User: The target is the thiosulfate sulfurtransferase GlpE from a Cellvibrionales bacterium.

Target sequence: MTKLMRIDCETASEIYLQGGSQLIDIRDQESYLAGHIADAIHIDNSSLSQFIASAETSQPLLIYCYHGNSSQQAGEHFINQGFEQVYSVDGGFEQWQHSPPITKKPEA

Starting antibody Fv, numbered sequentially along each chain: VH: EVQLVQSGPELKKPGASVKVSCKASGYTLTDYTINWVRQAPGQGLEWMGWILALLDLITYADDFKGRFVFSLDTSVSTAYLQISSLKAEDTAVYYCERDDRYFNWGQGTLVTVSS VL: DIQVTQSPSSLSASVGDRVTITCITSTDISNQLNWYQQKPGKVPKLLISGASILAPGVPSRFSGSGSGTDFTLTISSLQPEDVATYYCLQFYGRTLTFGQGTKVEIK

Backbone model:
Amino acid sequence: MTKLMRIDCETASEIYLQGGSQLIDIRDQESYLAGHIADAIHIDNSSLSQFIASAETSQPLLIYCYHGNSSQQAGEHFINQGFEQVYSVDGGFEQWQHSPPITKKPEA
Amino acid sequence: EVQLVQSGPELKKPGASVKVSCKASGYTLTDYTINWVRQAPGQGLEWMGWILALLDLITYADDFKGRFVFSLDTSVSTAYLQISSLKAEDTAVYYCERDDRYFNWGQGTLVTVSS
Amino acid sequence: DIQVTQSPSSLSASVGDRVTITCITSTDISNQLNWYQQKPGKVPKLLISGASILAPGVPSRFSGSGSGTDFTLTISSLQPEDVATYYCLQFYGRTLTFGQGTKVEIK
């Protein structure tokens, strides 16, 4: 049975920088636009179905929210959708923004 | 500014039902996790559970599995807490709270259950 | 579920005193603990996020420390407006848990 993996921000960065993973941000749009982990795909109500339909479920999926708790529940949902390697990032963007692999900020 | 506005106070008899609303203004509710928190008079804060609006996924704290039901109506950006078979010990202020950078709280809804 | 034990349940101190409040968790929660202040009749207000990060607009006399299982909120010099009940909240687990609260009063 596939099980959700919880990882810290350092481990999340290592997995992301290896390549071959998908990174999603499930925070609100305003927060995403204010700053997000580089190349993270924003998932909201309008993009969720298309993401699930087009995603490679055999690739690692990293999920972060603002604080690291709702990404755990979201991760369980993606496992139920057939995703085989799902990671929730402990501390969420609140923590990861201080030690990211690359952070994309809004342009001035 | 983002605000959570809750429905007004309720006075109910034991055995009745109540539905507390929590309306988000200025944004789409589906982008957030909504927590429900109870505080009985003179008591501490008690996490009841949450709804991840993006996926309509619900988690209840163990003590709140049963008579307490969370729901969403995304067409009106409103989360709901329904309590059935009300008991006197359900008398409390019920808060909704948005799990975001600012931890925004609704103003609370007093539900009073007395005969 | 992760259990949180907050102590003391109440305290009384003089203006200017250093006040400490502790929360101990049943398992290692890293730094995933918030502190809230609640004045009578008001909604809770975030003071400290992530164990040690001061929330915007919160006076610098408030600080948080700890990691793992032992966490402390400190008020370096108690002021009259600090009379409130203080709560910690763990948010590491799939479920969230508040501490029981600490009522702070002025002697």

Model: All structures and outcomes here are computed predictions, unverified by measurement.

User: What happens with light glycine 93 to aspartate and light arginine 94 to lysine?

Model: Predicted affinity is higher, making this the current lead. Light Gly93 only grazes the target, whereas Asp93 forms a salt bridge with target Arg6. Light Lys94 keeps the arginine's bridge to target Glu76 and also rests against target Gln73. The added charge pair may help, but neither mutation is tested alone.

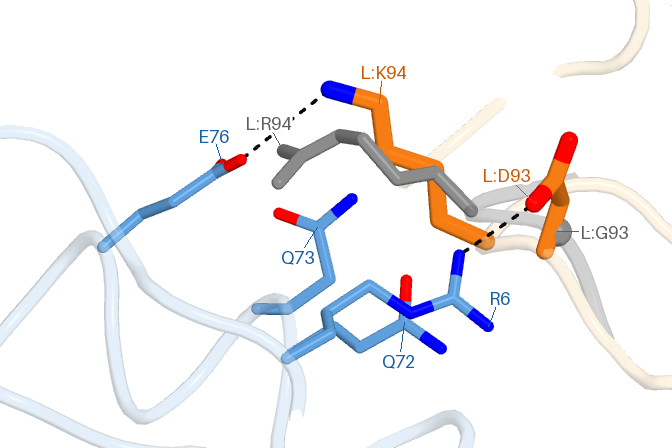
Light glycine 93 to aspartate and arginine 94 to lysine, with old side chains gray, new ones orange, and target Arg6, Gln72, Gln73 and Glu76 blue. These views use one predicted model apiece and draw its polar contacts as dashes; only those that persist from model to model count as bonds in the text.

User: What about heavy leucine 57 to isoleucine?

Model: Predicted affinity is about the same, so leucine stays. Both isomers lie against target Gln73 and His77, suggesting that this spot tolerates either branching pattern.

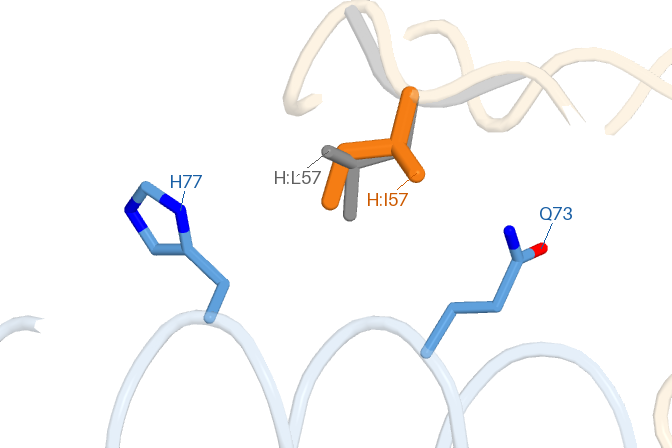
Heavy leucine 57 to isoleucine, beside target Gln73 and His77.

User: And heavy aspartate 31 to tyrosine with heavy arginine 101 to tryptophan?

Model: This is expected to be a weaker binder and is dropped. Heavy Tyr31 keeps contact with target Asp28 and adds Asp44, while heavy 101 trades target Glu94 for the aromatic Tyr66 and Phe93. Elsewhere, heavy Trp50 and Leu52 lose contact with target Ser70 and Ala74, so fitting the new rings may disturb neighboring packing.

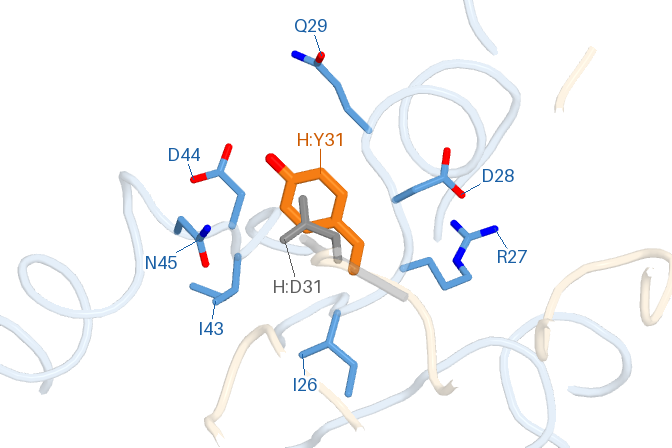
Heavy aspartate 31 to tyrosine, with target residues including Asp28 and Asp44.

User: How does heavy tyrosine 32 to asparagine fare with light glutamine 32 to leucine?

Model: The pair has higher predicted affinity, and both mutations carry forward. Heavy 32 gives up its hydrogen bond and packing with target Asp28. Light 32 exchanges a hydrogen bond to target Gln95 for contact with Asp90. Meanwhile, heavy Leu54 reaches target Ile43, and light Phe91 gains a backbone hydrogen bond to target Asn69. The benefit may be indirect, since the mutated residues' own contacts do not explain it.

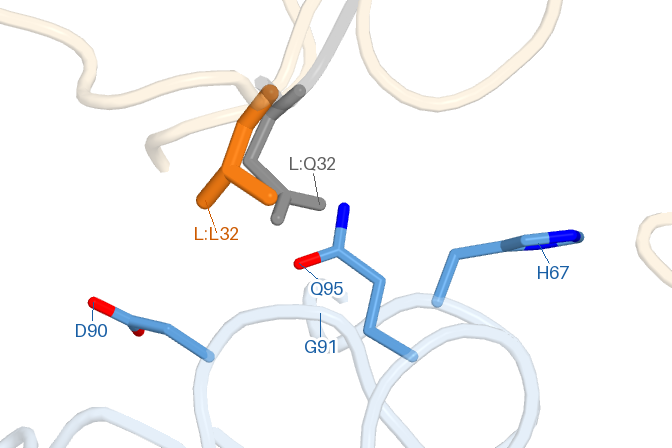
Light glutamine 32 to leucine, near target His67, Asp90, Gly91 and Gln95.

User: What does heavy arginine 101 to glutamate do?

Model: It leaves predicted affinity essentially unchanged, and the current lead stands. Heavy Arg101 only brushes target Ser31 and Tyr66, while glutamate settles against Tyr66. Tolerance of a reversal suggests that charge matters little here.

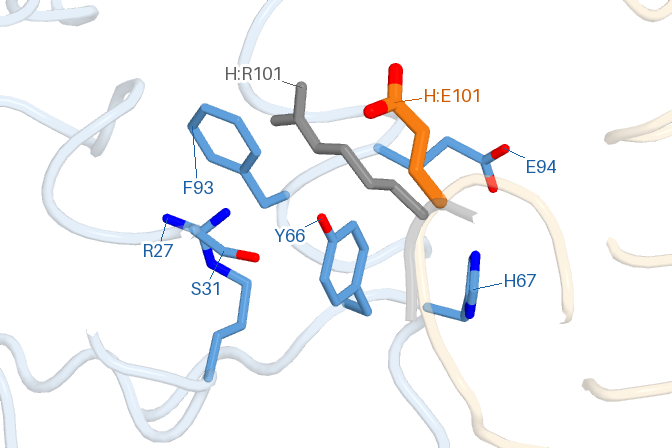
Heavy arginine 101 to glutamate, with target residues including Ser31, Tyr66 and Glu94.

User: And light tyrosine 92 to lysine?

Model: Binding is expected to be similar, so tyrosine remains. Both residues lie against target Arg6 and make backbone hydrogen bonds to target Arg6 and Gln72. Those bonds need no particular side chain, which may be why lysine is tolerated despite placing positive charge near that arginine.

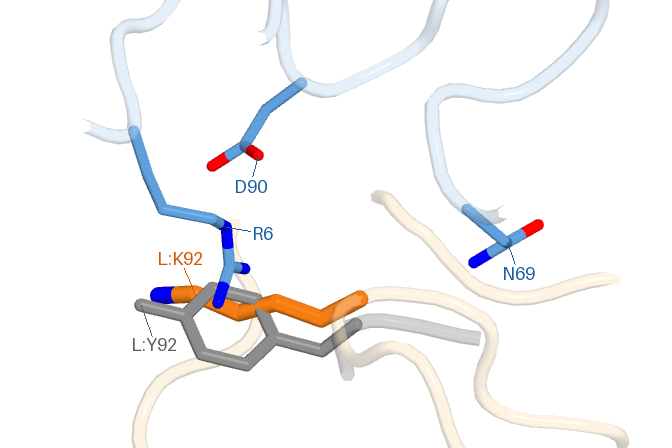
Light tyrosine 92 to lysine, beside target Arg6, Asn69 and Asp90.

User: What comes of heavy asparagine 32 to arginine with heavy leucine 54 to threonine?

Model: Predicted affinity is far lower, and neither is kept. Where asparagine hardly touches, heavy Arg32 forms salt bridges with target Asp28 and Glu30. Heavy Thr54 gains hydrogen bonds to the target backbone at Ile26 and Asn45 but loses leucine's contact with target Ile43. Heavy Leu55 also leaves target His77, and light-chain backbone bonds to target Asn69 disappear. The new polar contacts may not repay these losses and the cost of shedding water.

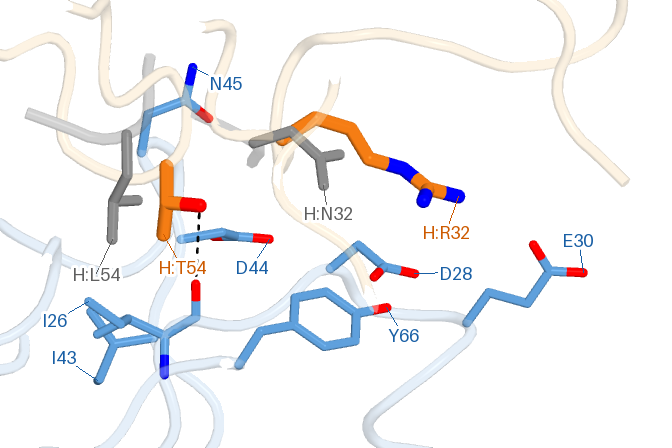
Heavy asparagine 32 to arginine and leucine 54 to threonine, with target residues including Ile26, Asp28, Glu30 and Ile43.

User: What about light lysine 94 to glutamine?

Model: This is expected to be a stronger binder and becomes the current lead. Light Gln94 still lies along target Gln72 and Gln73, with a hydrogen bond replacing the salt bridge to target Glu76. Heavy Thr33 also gains a hydrogen bond to target Ser70. A neutral amide may suit this polar helix because it is cheaper to bury than a charge.

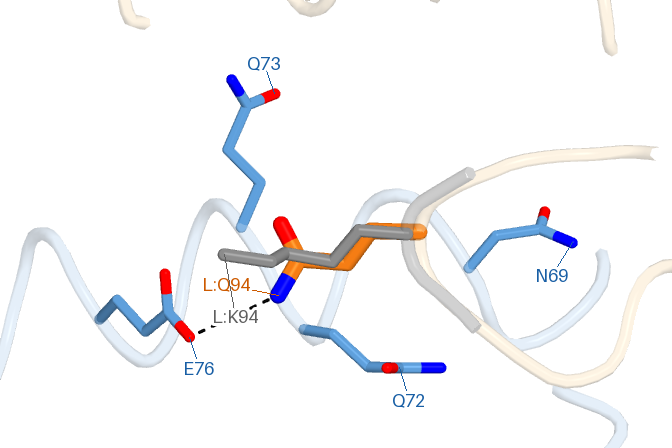
Light lysine 94 to glutamine, beside target Asn69, Gln72, Gln73 and Glu76.

User: And heavy aspartate 99 to leucine?

Model: Predicted affinity is lower, so aspartate stays. Leucine touches target Asn69 but cannot reproduce aspartate's hydrogen bond to target His67. The salt bridge from heavy Arg98 to target Asp28 also goes. This position appears to favor a polar partner for the histidine.

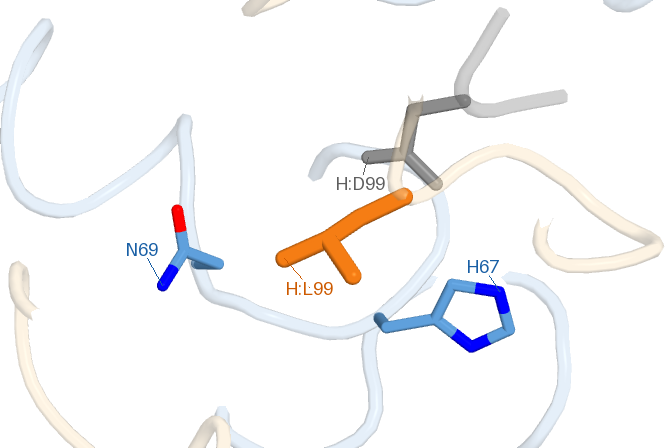
Heavy aspartate 99 to leucine, near target His67 and Asn69.

User: How about heavy phenylalanine 103 to tyrosine with light leucine 32 to glutamine?

Model: Predicted affinity holds about level, and neither is adopted. Heavy Tyr103 keeps the ring against target His67 and adds hydrogen bonds to it and target Glu94. Light Gln32 only skims target Asp90, where leucine sits more firmly. The effects could cancel, or both could be small.

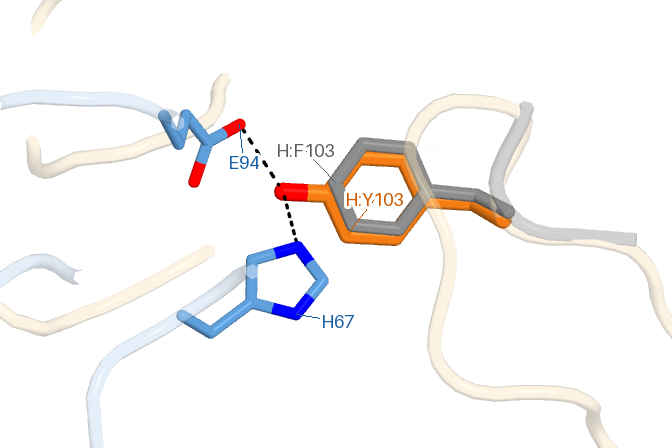
Heavy phenylalanine 103 to tyrosine, beside target His67 and Glu94.

User: What does heavy arginine 101 to glutamate do in the current lead?

Model: Again there is no clear change in predicted affinity, and arginine is retained. Either side chain leans on target Tyr66, a contact that seems indifferent to the sign of the charge.

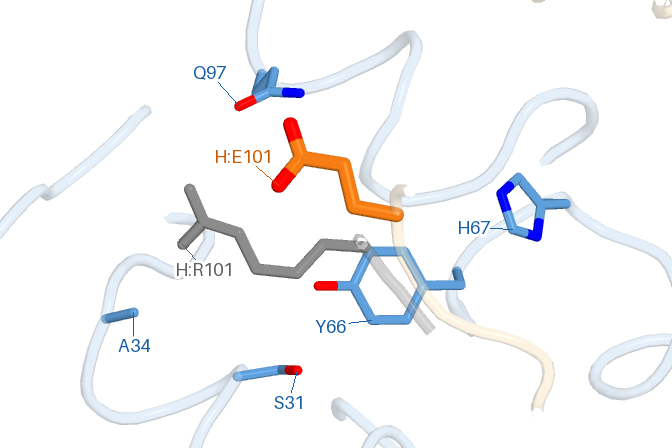
Heavy arginine 101 to glutamate, with target residues including Ser31, Tyr66 and His67.

User: And heavy aspartate 31 to leucine?

Model: It is expected to bind about as well, leaving the current lead in place. Aspartate makes only glancing contacts, while leucine meets the hydrophobic target residues Ile26 and Leu48. However, heavy Trp50 loses packing with target Asn69 and Ser70 and a hydrogen bond to target Gln73, possibly offsetting the gain.

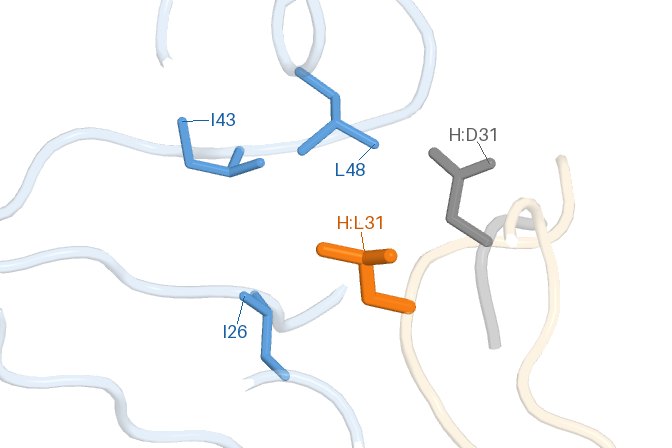
Heavy aspartate 31 to leucine near target Ile26, Ile43 and Leu48, with the old binder laid onto the new pose.

User: What if a trial combines heavy threonine 30 to tyrosine, aspartate 31 to leucine and phenylalanine 103 to tyrosine?

Model: Predicted affinity is higher, and all three carry forward. Heavy Thr30 has no steady contact, but Tyr30 reaches target Arg27 and Asp28. Heavy Leu31 nestles against target Ile26 and Ala74, and heavy Tyr103 stays on target His67. The latter two mutations appear in earlier neutral trials, which points toward heavy Tyr30, though the combination may be what matters.

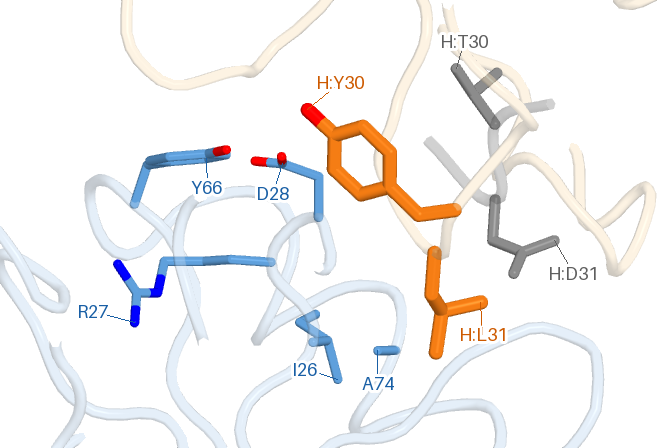
Heavy threonine 30 to tyrosine and aspartate 31 to leucine near target Ile26, Arg27, Asp28, Tyr66 and Ala74, with the old binder laid onto the new pose.

User: What about heavy asparagine 32 to tyrosine?

Model: This reversion is expected to be a stronger binder and becomes the current lead. Heavy Asn32 scarcely reaches target Ser70, and Tyr32 has no stable target contact. Nearby, though, heavy Tyr30 gains a hydrogen bond to target Tyr66, and the backbones of heavy Leu29 and target Asn45 form another. The ring may help shape the loop now that its neighbors have changed.

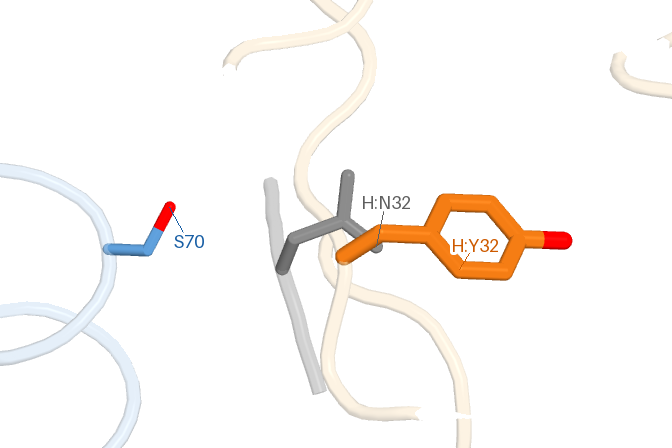
Heavy asparagine 32 to tyrosine, with target Ser70.

User: And heavy leucine 31 to aspartate, heavy leucine 55 to isoleucine and light phenylalanine 91 to asparagine?

Model: Together they give far lower predicted affinity and are discarded. Heavy 31 leaves target Ile26 and, despite bonding to the backbone of target Gln29, puts negative charge near target Asp44. Heavy Ile55 keeps contact with target His67's more distant counterpart, His77. Light 91 swaps ring packing on target His67 for a backbone hydrogen bond to Asn69. The pose shifts, and repulsion and lost packing could both contribute.

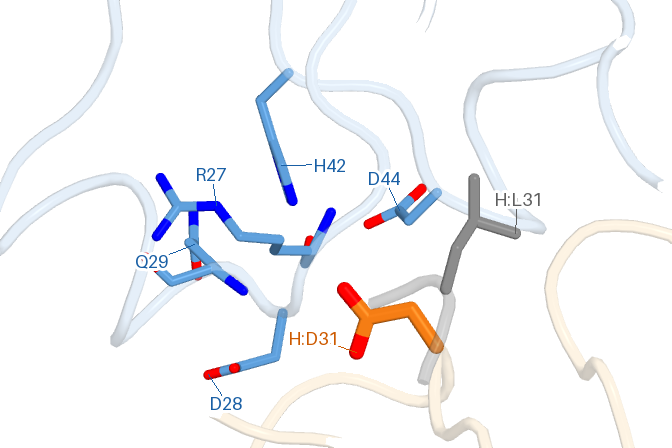
Heavy leucine 31 to aspartate near target Asp28, Gln29 and Asp44, with the old binder laid onto the new pose.

User: How do heavy tyrosine 30 to tryptophan, leucine 52 to tyrosine and arginine 101 to tryptophan fare?

Model: The result is expected to be a much weaker binder, so the current lead stays. Heavy Trp30 engages target Asn45, abandoning tyrosine's contacts with target Arg27, Asp28, Asp44 and Tyr66. Heavy Tyr52 retains target Gln73 and Ala74. Heavy Trp101 covers target Tyr66, Phe93 and Glu94 but loses hydrogen bonds to target Ser31 and His67. The larger rings may fit poorly, though no single mutation can be blamed.

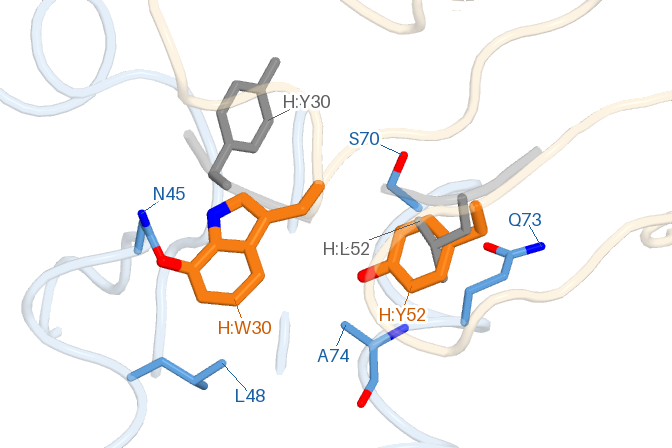
Heavy tyrosine 30 to tryptophan and leucine 52 to tyrosine near target Asn45, Gln73 and Ala74, with the old binder laid onto the new pose.

User: What about heavy tyrosine 30 to glycine with heavy tyrosine 103 to valine?

Model: Predicted affinity is much lower, and both tyrosines stay. Heavy Gly30 merely grazes target Asn45, while heavy Val103 loses both packing and hydrogen bonding with target His67. The pose shifts, suggesting that one or both rings anchor it.

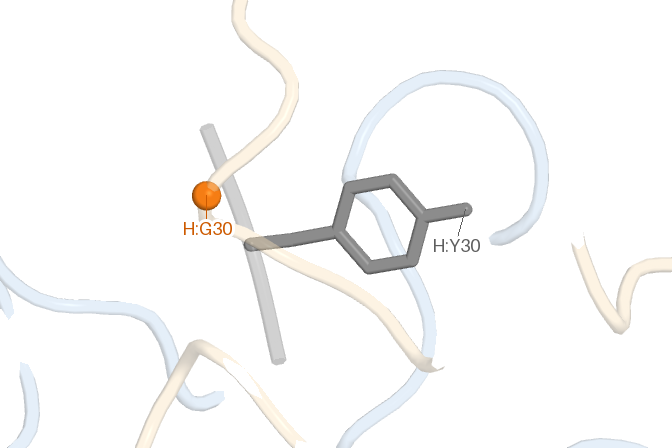
Heavy tyrosine 30 to glycine, with the old binder laid onto the new pose and no target residue close enough to draw.

User: And light leucine 32 to methionine?

Model: Predicted affinity is comparable, so leucine is kept. Methionine preserves contact with target Asp90 and adds Gly68, while light Asn31 loses its hydrogen bond to target Gln95. The longer reach brings no evident advantage.

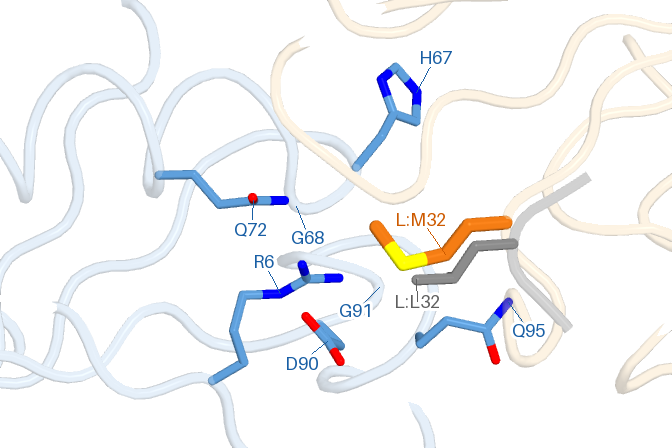
Light leucine 32 to methionine, with target residues including Gly68, Asp90 and Gln95.

User: Which design is best overall, and what does this target want from a binder?

Model: The current lead is best, with far higher predicted affinity than the start and a confidently modelled interface. It carries heavy Tyr30, Leu31 and Tyr103, and light Leu32, Asp93 and Gln94.

Final sequence: VH: EVQLVQSGPELKKPGASVKVSCKASGYTLYLYTINWVRQAPGQGLEWMGWILALLDLITYADDFKGRFVFSLDTSVSTAYLQISSLKAEDTAVYYCERDDRYYNWGQGTLVTVSS VL: DIQVTQSPSSLSASVGDRVTITCITSTDISNLLNWYQQKPGKVPKLLISGASILAPGVPSRFSGSGSGTDFTLTISSLQPEDVATYYCLQFYDQTLTFGQGTKVEIK

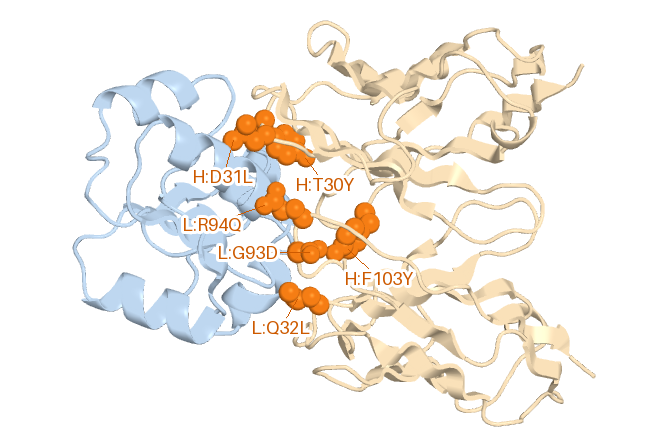
The whole final complex, with the target pale blue, the binder pale orange and side chains that differ from the start as orange spheres.

The predictions favor tyrosine at heavy 30, spanning target Arg27, Asp28, Asp44 and Tyr66, beside leucine at heavy 31 against target Ile26. With these present, heavy Tyr32 seems to help indirectly. Around target His67, they favor hydrogen-bonding aspartate at heavy 99 and aromatic rings at heavy 103 and light 91, although the evidence for the rings comes from combined mutations.

Along the target helix from Gln72 to His77, heavy Trp50, Leu52 and Leu55 supply hydrophobic packing, and neutral glutamine is preferred over lysine at light 94. Light 92 and 93 contribute backbone hydrogen bonds. There is some latitude at heavy 57, light 32 and light 92, and heavy 101 accepts either charge.

The predictions disfavor leucine at heavy 99, along with combinations that remove the interface rings, put tryptophan at heavy 30 or 101, or pair heavy Arg32 with Thr54. Extra salt bridges and hydrogen bonds do not reliably raise predicted affinity, particularly when existing packing is lost.